# Reading a nanobody interface on LptC

The target is LptC from Chromatiaceae, a periplasmic component of the machinery that exports lipopolysaccharide to the bacterial outer membrane.

Target sequence: MPWGGRFCGRSMPLTQRELSLAALLIATGLAAWWWLSVRDTDQSLTPSTERRPDYVVEGLRAMTLDAVGQPERRLSAQRLRHYPDDGSSELDDPVLVVYSDDGPPLHARSARAWINARGDEILLEQEVRLQRGATAQSAPVELRTSELLVLPEVDYAETADFVEIERAEDWITATEGMRAWIGETTRIQLFGRARAALVPSTDDDAR

The binder is a nanobody of 113 residues.

Starting design: QVQLQESGGGLVQAGGSLRLSCAASGNIYSRGTRGWYRQAPGKEREFVAAIKSSGKTNYADSVKGRFTISRDNAKNTVYLQMNSLKPEDTAVYYCASLLGLYWGQGTQVTVSS

This is the structural model for those sequences.
């Protein structure tokens, strides 16, 4: 039995408890309202209601640095949607830039991307382009395909789709895809019918 | 070590149906192109079907219209629904990931006339 009789102002004041609970309810309600509001742009168009992002970023720009504070990777996207069920993210119009000490950066872009929760599995989808600028030893290179899986932890990429590779005025195609190991040196394995078109040069400049 | 496991093979009468499953376990990445290949005795392994993460599919001409590949990314599983089976479909069916970087052990499909 509380002997203090009425127990009025000394116990936890009821108004303070009521204010704390009300603030919690208001905060959760506002967070839910904001979350739903940031997704309103396409709710009238989607038949899918099972999967909702917990946050959306417009105009994403992110950068990682190496051990000495220099840029290692840069990611931008028009939009990122993060999904709490599996921790994955979907990106609109992503652009990835991967820096290297010994050459120009690699640019990767597509219409969409999917990234798993750990960031160790990346899928580029639709209108995939990889580009690297000229070096002292090589002309600029561009690779085009429709879908590309990228595994950054093992410096690996692959596609099963038609691949087009351009370097200067030369180009190479492969009908059934490629694998690539994209580290300090790049190794590419092409699948299916591989074709090359070389731009004619003068007799004494050929190769 | 094998991280892909096929199931659902067996003996079926011509005109029948089977559904193969390929479950990935361990650290197999969930979003690569997945595919089915088959190898009949004395023949080379041949392409059957593939499915991208997007859901886009590709089929060998010999199975087009009879076989359907599908995937469930949440279960990291790929399926091959085989309808209107013919004796020529008799083979060991293998699932593959990452353009054949990983293979399952195979499941026997036998179609009797």
């Amino acid at each position: 039995m509380p002997w203090g009789g009425r127990f009025c102002g000394r116990s936890m004041p009821l108004t303070q408890r009521e204010l704390s609970l009300a603030a919690l309810l208001i905060a959760t309600g506002l967070a839910a309202w904001w979350w739903l509001s940031v997704r309103d742009t396409d709710q009238s168009l989607t038949p899918s209601t099972e999967r909702r992002p917990d946050y959306v970023v417009e105009g994403l720009r992110a950068m990682t640095l190496d051990a000495v504070g220099q840029p290692e990777r840069r990611l931008s996207a028009q939009r990122l949607r993060h999904y709490p069920d599996d921790g994955s993210s979907e990106l609109d119009d992503p652009v990835l830039v991967v820096y290297s000490d010994d050459g120009p950066p690699l640019h990767a872009r597509s219409a969409r991307a999917w990234i798993n929760a750990r960031g160790d599995e990346i899928l580029l989808e639709q209108e995939v382009r990889l580009q690297r600028g000229a070096t002292a030893q090589s002309a600029p290179v561009e690779l085009r395909t429709s879908e590309l899986l990228v595994l950054p932890e093992v410096d690996y990429a692959e596609t099963a789709d038609f691949v087009e590779i351009e370097r200067a005025e030369d180009w190479i195609t492969a009908t059934e895809g490629m694998r690539a190991w994209i580290g300090e040196t790049t190794r590419i394995q092409l699948f299916g019918r591989a074709r090359a078109a070389l731009v004619p040069s003068t007799d004494d400049d050929a190769r | 070590q094998v991280q892909l496991q096929e199931s659902g093979g067996g003996l079926v009468q011509a005109g029948g149906s089977l559904r193969l499953s390929c479950a990935a376990s361990g650290n197999i990445y969930s979003r690569g192109t997945r595919g089915w290949y088959r190898q009949a005795p004395g023949k080379e392994r041949e392409f059957v079907a593939a499915i991208k993460s997007s859901g886009k599919t590709n089929y060998a001409d010999s199975v087009k219209g009879r076989f359907t590949i599908s995937r469930d990314n949440a279960k990291n599983t790929v399926y091959l629904q085989m309808n209107s089976l013919k004796p020529e479909d008799t083979a060991v069916y293998y699932c593959a990931s990452l353009l054949g970087l990983y293979w399952g052990q195979g499941t026997q499909v036998t179609v009797s006339s």

The site lies on a set of target strands and their adjoining loops. It mixes acidic residues (Asp120, Glu121, Glu147, Glu158, Asp161) with hydrophobic and aromatic ones (Trp114, Leu123, Leu149, Leu151, Tyr156, Trp181, Phe191) and the basic Arg179. Numbering runs sequentially along each chain and follows no antibody scheme.

All structures here are predicted, and each change is judged by how a model rates the interface, with nothing measured. Every variant is built on the best design so far and compared with it.

## Variant 1

Problem: In the binder's CDR1 loop, Tyr29 rests against target Asp120, Glu121 and Leu151. What does Tyr29Asp do?

Solution: Predicted affinity is lower, and the model cannot place the binder with confidence. Aspartate probably suffers both from losing the ring and from bringing negative charge to an acidic loop.

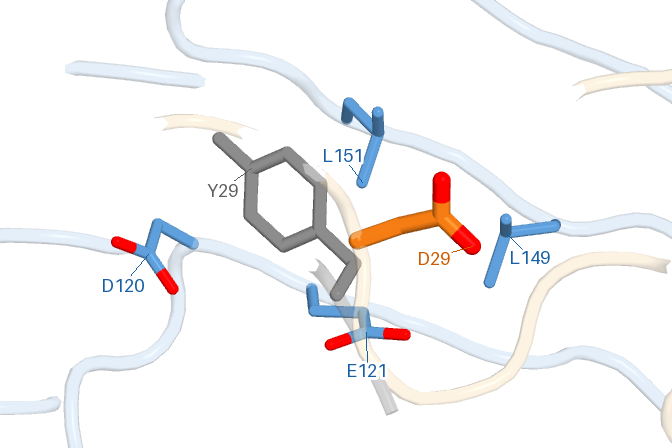
Tyr29Asp near target Asp120, Glu121 and Leu151, with the old side chain in gray, the new one in orange and target residues in blue. The close-ups each come from a single predicted structure, whose polar contacts are dashed; a bond that most other predictions lack is treated as absent in the text.

## Variant 2

Problem: Binder Gly32, also in CDR1, only grazes target Glu121 and Leu149, while Tyr29 lies against Asp120, Glu121 and Leu151. What follows from Tyr29Asp + Gly32Asn?

Solution: The pair is predicted to destabilize the complex, and no reliable pose emerges. Tyr29Asp is unfavorable alone, so this says little about asparagine at position 32.

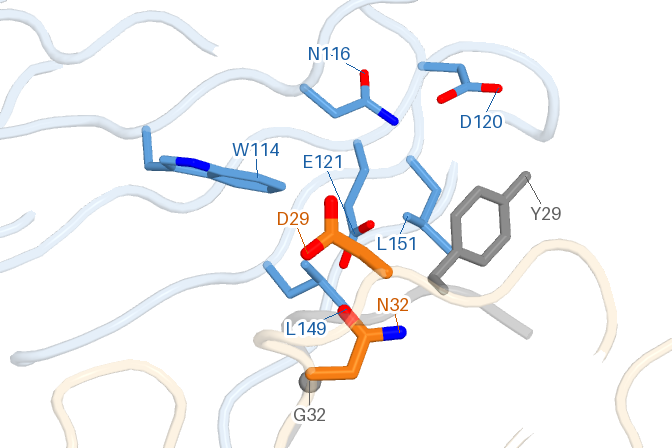
Tyr29Asp + Gly32Asn laid onto the earlier pose, near target Asp120, Glu121, Leu149 and Leu151.

## Variant 3

Problem: Binder Gly32 has no side chain and just brushes target Glu121 and Leu149. How does Gly32Glu fare?

Solution: The change is predicted to be helpful and is carried forward. The new glutamate sits near the like charge of target Glu121, which would normally be a cost, so its contacts do not explain the gain.

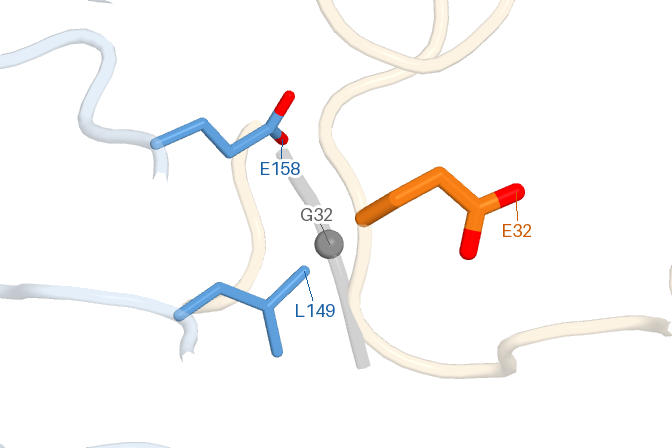
Gly32Glu with target Leu149 and Glu158.

## Variant 4

Problem: In the binder's CDR3 loop, Gly100 makes glancing contact with target Arg179. What is the effect of Gly100Asp?

Solution: Predicted affinity is far lower. A salt bridge to the arginine might seem available, but the model finds no trustworthy arrangement. The loop may need glycine's flexibility or small size here.

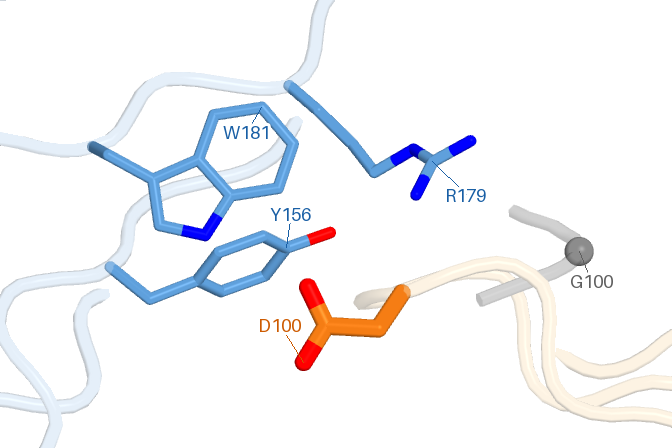
Gly100Asp laid onto the earlier pose, near target Tyr156, Arg179 and Trp181.

## Variant 5

Problem: Binder Tyr29 now touches target Glu121 and Leu151. Binder Arg31 lies against Trp114 and Glu121, with a backbone hydrogen bond to the latter. What happens with Tyr29Leu + Arg31Pro?

Solution: Together they are predicted to be very harmful, and the binder's position becomes uncertain. Proline lacks both a positive charge and a backbone NH, and leucine lacks the ring, so either change could be responsible.

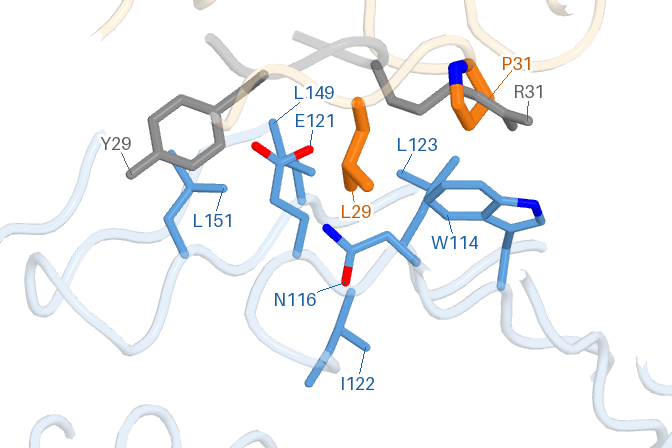
Tyr29Leu + Arg31Pro near target Trp114, Glu121 and Leu151.

## Variant 6

Problem: Binder Leu101, in CDR3, lightly touches target Tyr156, Arg179 and Trp181. How does Leu101Phe compare?

Solution: It is predicted to destabilize the complex. With no dependable pose the cause is unclear, though a rigid ring may fit less readily than leucine, even among aromatic neighbors.

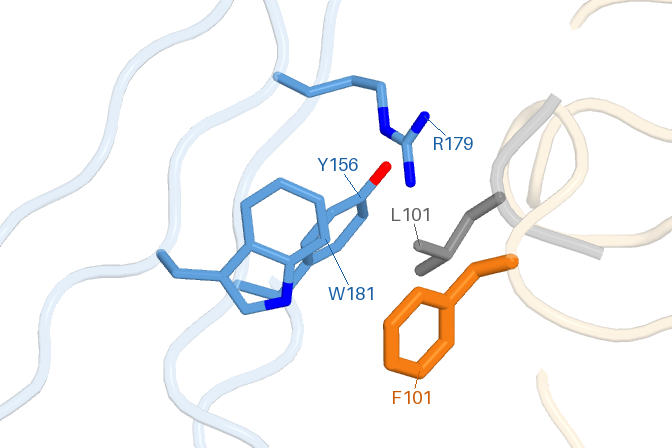
Leu101Phe beside target Tyr156, Arg179 and Trp181.

## Variant 7

Problem: Binder Leu99, in CDR3, nestles against target Glu158, Arg179 and Phe191, and forms a backbone hydrogen bond with Arg179. What does Leu99Trp do?

Solution: Predicted affinity is lower, and the docking is unresolved. Tryptophan may be too bulky to let the loop lie close against the target strand.

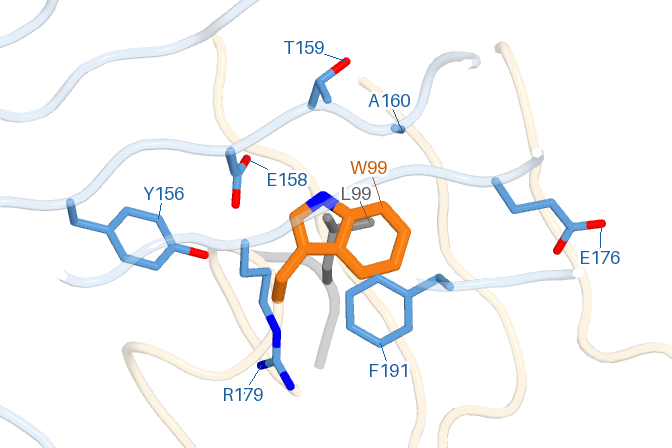
Leu99Trp near target Glu158, Arg179 and Phe191.

## Variant 8

Problem: Binder Arg34, in CDR1, has no consistent contact with the target. Binder Leu98, in CDR3, meets target Leu151 and Tyr156, with a backbone hydrogen bond to Tyr156. What comes of Arg34Met + Leu98Phe?

Solution: The combination is predicted to destabilize the complex severely, leaving no credible pose. The two effects cannot be separated. Arg34 could matter indirectly, by supporting the binder's loops or supplying positive charge near an acidic site.

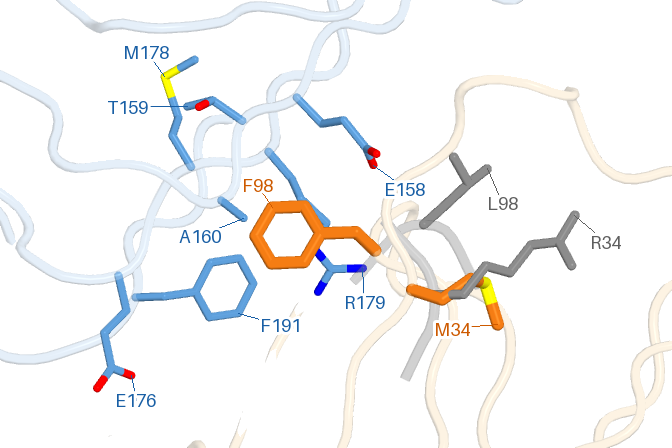
Arg34Met + Leu98Phe with target Glu158, Met178, Arg179 and Phe191.

## Variant 9

Problem: Binder Tyr29 contacts target Glu121 and Leu151, and binder Leu99 contacts Glu158, Arg179 and Phe191. How does Tyr29Leu + Leu99Ile fare?

Solution: Predicted affinity is much lower, and the model settles on no clear placement. Isoleucine branches next to the backbone and might hinder the hydrogen bond to Arg179, but losing the tyrosine could equally account for the result.

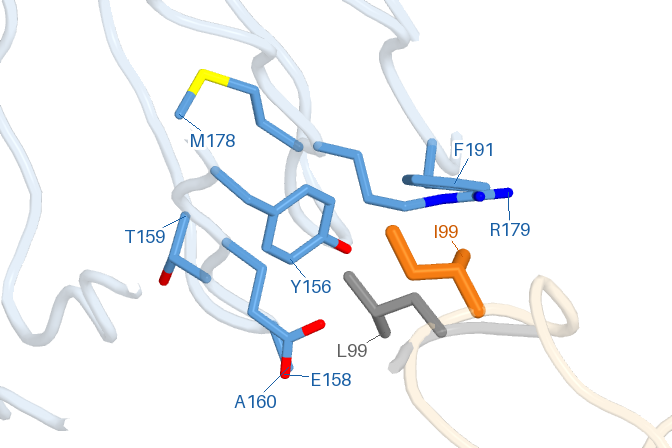
Leu99Ile laid onto the earlier pose, near target Glu158, Arg179 and Phe191.

## Variant 10

Problem: In CDR2, binder Ser53 hydrogen-bonds to target Glu147, while binder Tyr29 leans on Glu121 and Leu151. What is the effect of Tyr29Phe + Ser53Leu?

Solution: This pair is predicted to be very harmful, and its pose is unreliable. Each change removes a hydroxyl near an acidic residue, which may be costly, although neither is tested alone.

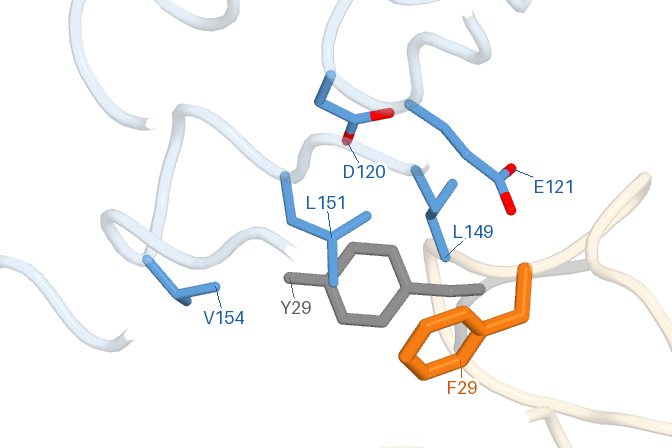
Tyr29Phe near target Asp120, Glu121 and Leu151.

## Variant 11

Problem: Binder Leu99 sits against target Glu158, Arg179 and Phe191, its backbone bonded to Arg179. What happens with Leu99Tyr?

Solution: The change is predicted to be harmful, with no well-defined pose. Taken with the tryptophan result, this suggests that large aromatic rings suit position 99 poorly.

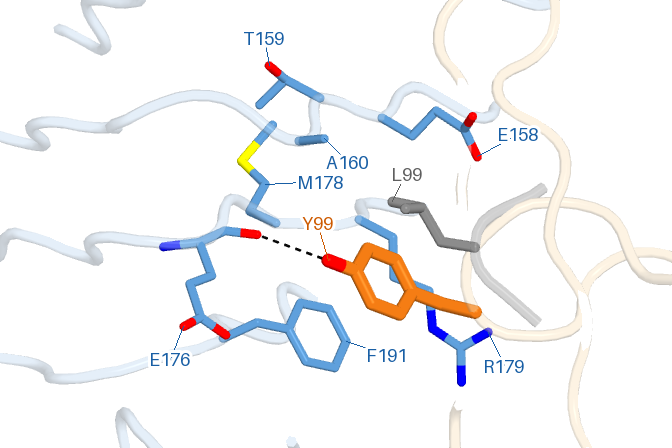
Leu99Tyr near target Glu158, Arg179 and Phe191.

## Variant 12

Problem: Binder Leu98 touches target Leu151 and Tyr156, and Leu99 touches Glu158, Arg179 and Phe191. Their backbones bond to Tyr156 and Arg179, respectively. What does Leu98Phe + Leu99Met do?

Solution: Predicted affinity is far higher, and both changes join Gly32Glu in the best design so far. Phe98 spreads across target Glu158, Thr159, Ala160, Gly177, Met178 and Phe191 and takes over the backbone hydrogen bond to Arg179. Met99 keeps contact with Phe191.

In CDR1, binder Tyr29 regains target Asp120, while Glu32 settles against Leu149, now near the charge of Glu158 instead of Glu121. The ring probably fills this patch well, with flexible methionine making room, but neither change can take the credit alone.

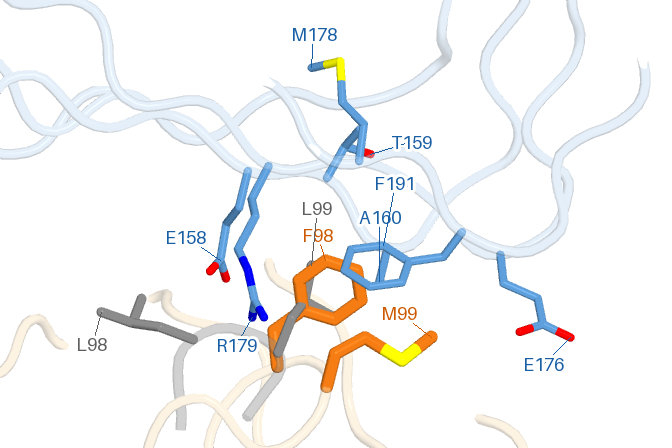
Leu98Phe + Leu99Met with target Glu158, Thr159, Ala160, Met178, Arg179 and Phe191.

## Variant 13

Problem: Binder Lys56, in CDR2, forms salt bridges with target Glu147 and Asp161 and a hydrogen bond with Ser146. How does Lys56Asn compare?

Solution: It is predicted to be harmless but brings no clear gain, so lysine stays. Asn56 makes no lasting target contact. Exposed salt bridges often contribute little because water competes for the charges, which may apply here.

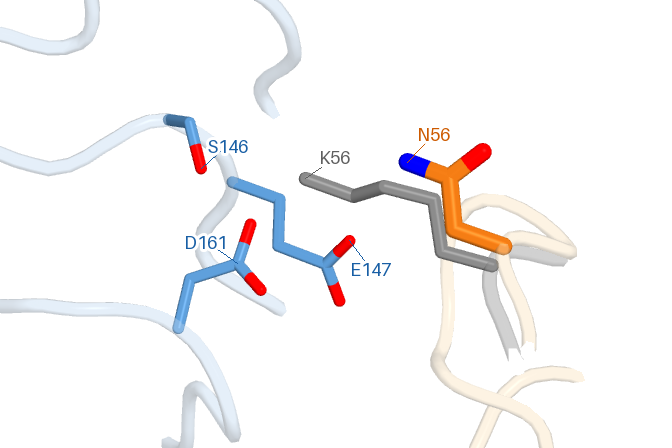
Lys56Asn near target Ser146, Glu147 and Asp161.

## Variant 14

Problem: Binder Leu101 now rests on target Arg179 and Trp181. What follows from Leu101Ile?

Solution: Predicted affinity is far lower. Ile101 has no stable contact with the target. Binder Phe98 also loses Thr159 and Ala160, and Glu32 loses Leu149. Since phenylalanine was unfavorable too, this position seems to need leucine's particular shape as well as its hydrophobicity.

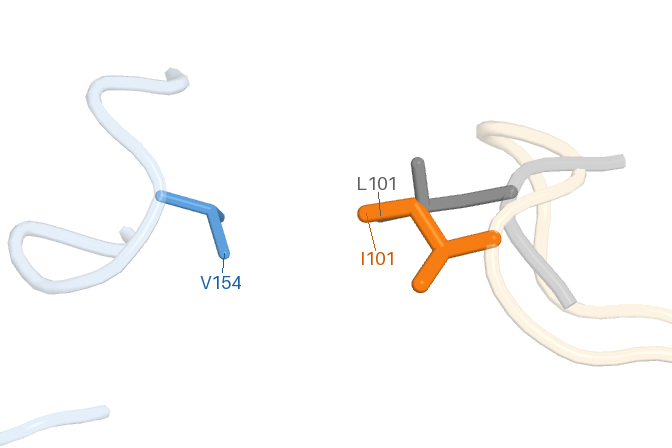
Leu101Ile with the old binder laid onto the new pose, near target Val154.

## Variant 15

Problem: Binder Ser54, in CDR2, hydrogen-bonds to target Glu147 through both backbone and side chain. What is the effect of Ser54Tyr?

Solution: The change is predicted to destabilize the complex greatly. Tyr54 lies against target Glu125 and Glu147 and hydrogen-bonds to Glu125, but the serine's bonds are gone. So are binder Ser53's backbone bond to Glu147, Lys56's bond to Ser146 and Phe98's contact with Gly177. The large ring probably pushes CDR2 out of its close fit.

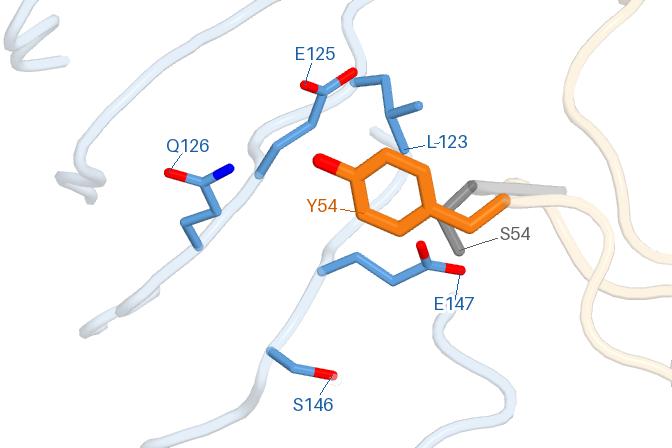
Ser54Tyr near target Glu125, Ser146 and Glu147.

## Variant 16

Problem: Binder Glu32 touches target Leu149 near Glu158. Binder Phe98 covers the patch around Ala160, Met178 and Phe191, its backbone bonded to Arg179. How does Glu32Asp + Phe98Tyr fare?

Solution: Predicted affinity is much lower. Asp32 only skims target Glu121, Leu149 and Glu158. Tyr98 moves to Tyr156, while binder Met99 picks up Thr159 and Gly177, and Ser53 and Ser54 lose their hydrogen bonds to Glu147. The added hydroxyl may not fit the patch, or the shorter acid may pack less well; the pair does not distinguish these explanations.

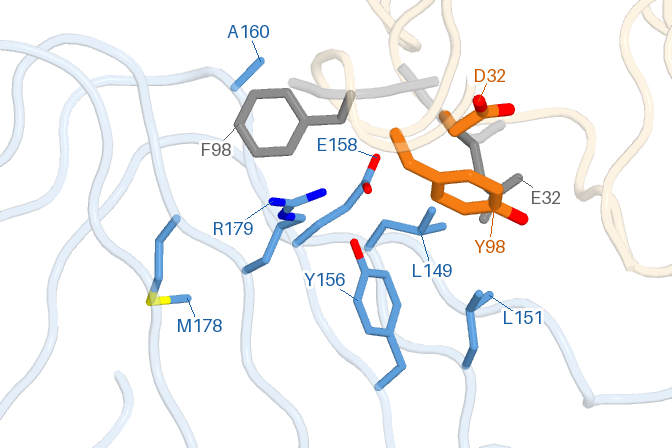
Glu32Asp + Phe98Tyr near target Leu149, Tyr156, Glu158 and Arg179.

## Variant 17

Problem: Binder Ser53 touches target Leu123, and both Ser53 and Ser54 hydrogen-bond to Glu147. What happens with Ser53Ile + Ser54His?

Solution: The pair is predicted to be very harmful, and the model cannot position the binder reliably. Every variant that enlarges either serine fares badly, suggesting that this turn needs small residues to approach Glu147.

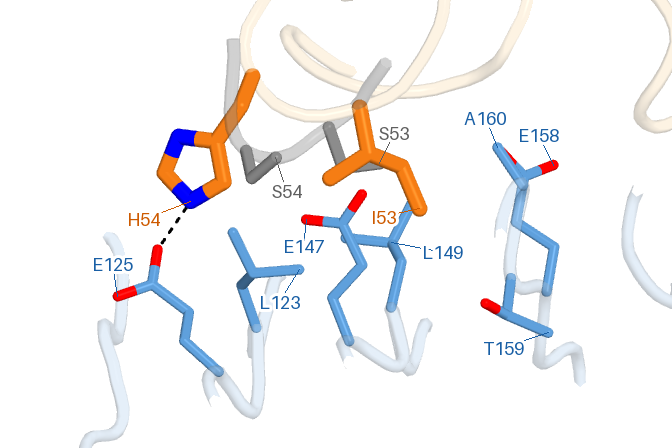
Ser53Ile + Ser54His near target Leu123, Glu125 and Glu147.

## Variant 18

Problem: Binder Arg31 lies against target Trp114 and Glu121, with a backbone hydrogen bond to Glu121. What does Arg31Asn do?

Solution: Predicted affinity is far lower. Asn31 keeps the backbone bond and adds a side-chain bond to Glu121, but no longer reaches Trp114. Binder Ser53 loses Leu123, Lys56 loses its bond to Ser146, and Glu32 moves away from Glu158. Arginine's length and positive charge probably suit this aromatic and acidic corner better than an extra hydrogen bond does.

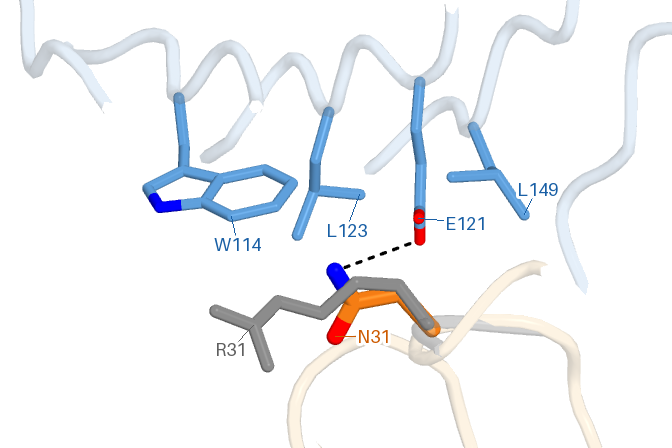
Arg31Asn near target Trp114, Glu121 and Leu123.

## What this target wants from a binder

The best design overall is variant 12, carrying Gly32Glu + Leu98Phe + Leu99Met. Its predicted affinity is far higher than that of the start, and its interface is modelled with confidence.

Final design: QVQLQESGGGLVQAGGSLRLSCAASGNIYSRETRGWYRQAPGKEREFVAAIKSSGKTNYADSVKGRFTISRDNAKNTVYLQMNSLKPEDTAVYYCASFMGLYWGQGTQVTVSS

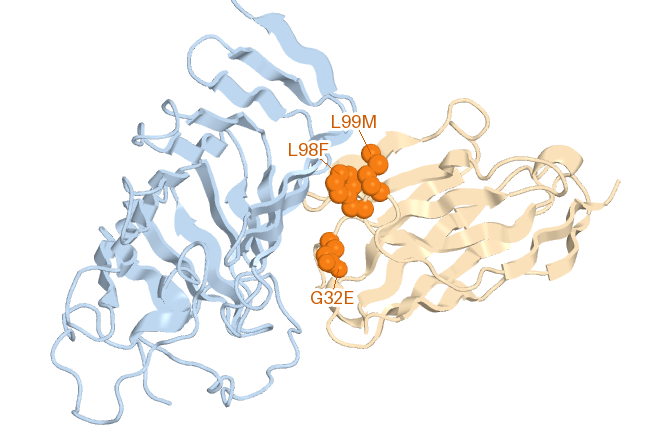
The whole final complex, with the target in pale blue, the binder in pale orange and side chains that differ from the start as orange spheres.

In CDR3, the predictions favor closely fitted hydrophobic side chains. Binder Phe98 covers the target patch around Ala160, Met178 and Phe191, paired with flexible Met99. Position 100 does better as glycine than as aspartate, and Leu101 suits target Arg179 and Trp181.

In CDR1, they favor Tyr29 against target Asp120, Glu121 and Leu151, and the long, positive Arg31 against Trp114 and Glu121. Glutamate is preferred to glycine at position 32 despite its acidic neighbors. In CDR2, they favor small, polar Ser53 and Ser54 at target Glu147, while Lys56's salt bridges appear dispensable.

The changes to avoid, on these predictions, are aspartate at binder position 29 or 100, a short side chain at 31, bulk in the serine turn, large rings at 99, and isoleucine or phenylalanine at 101.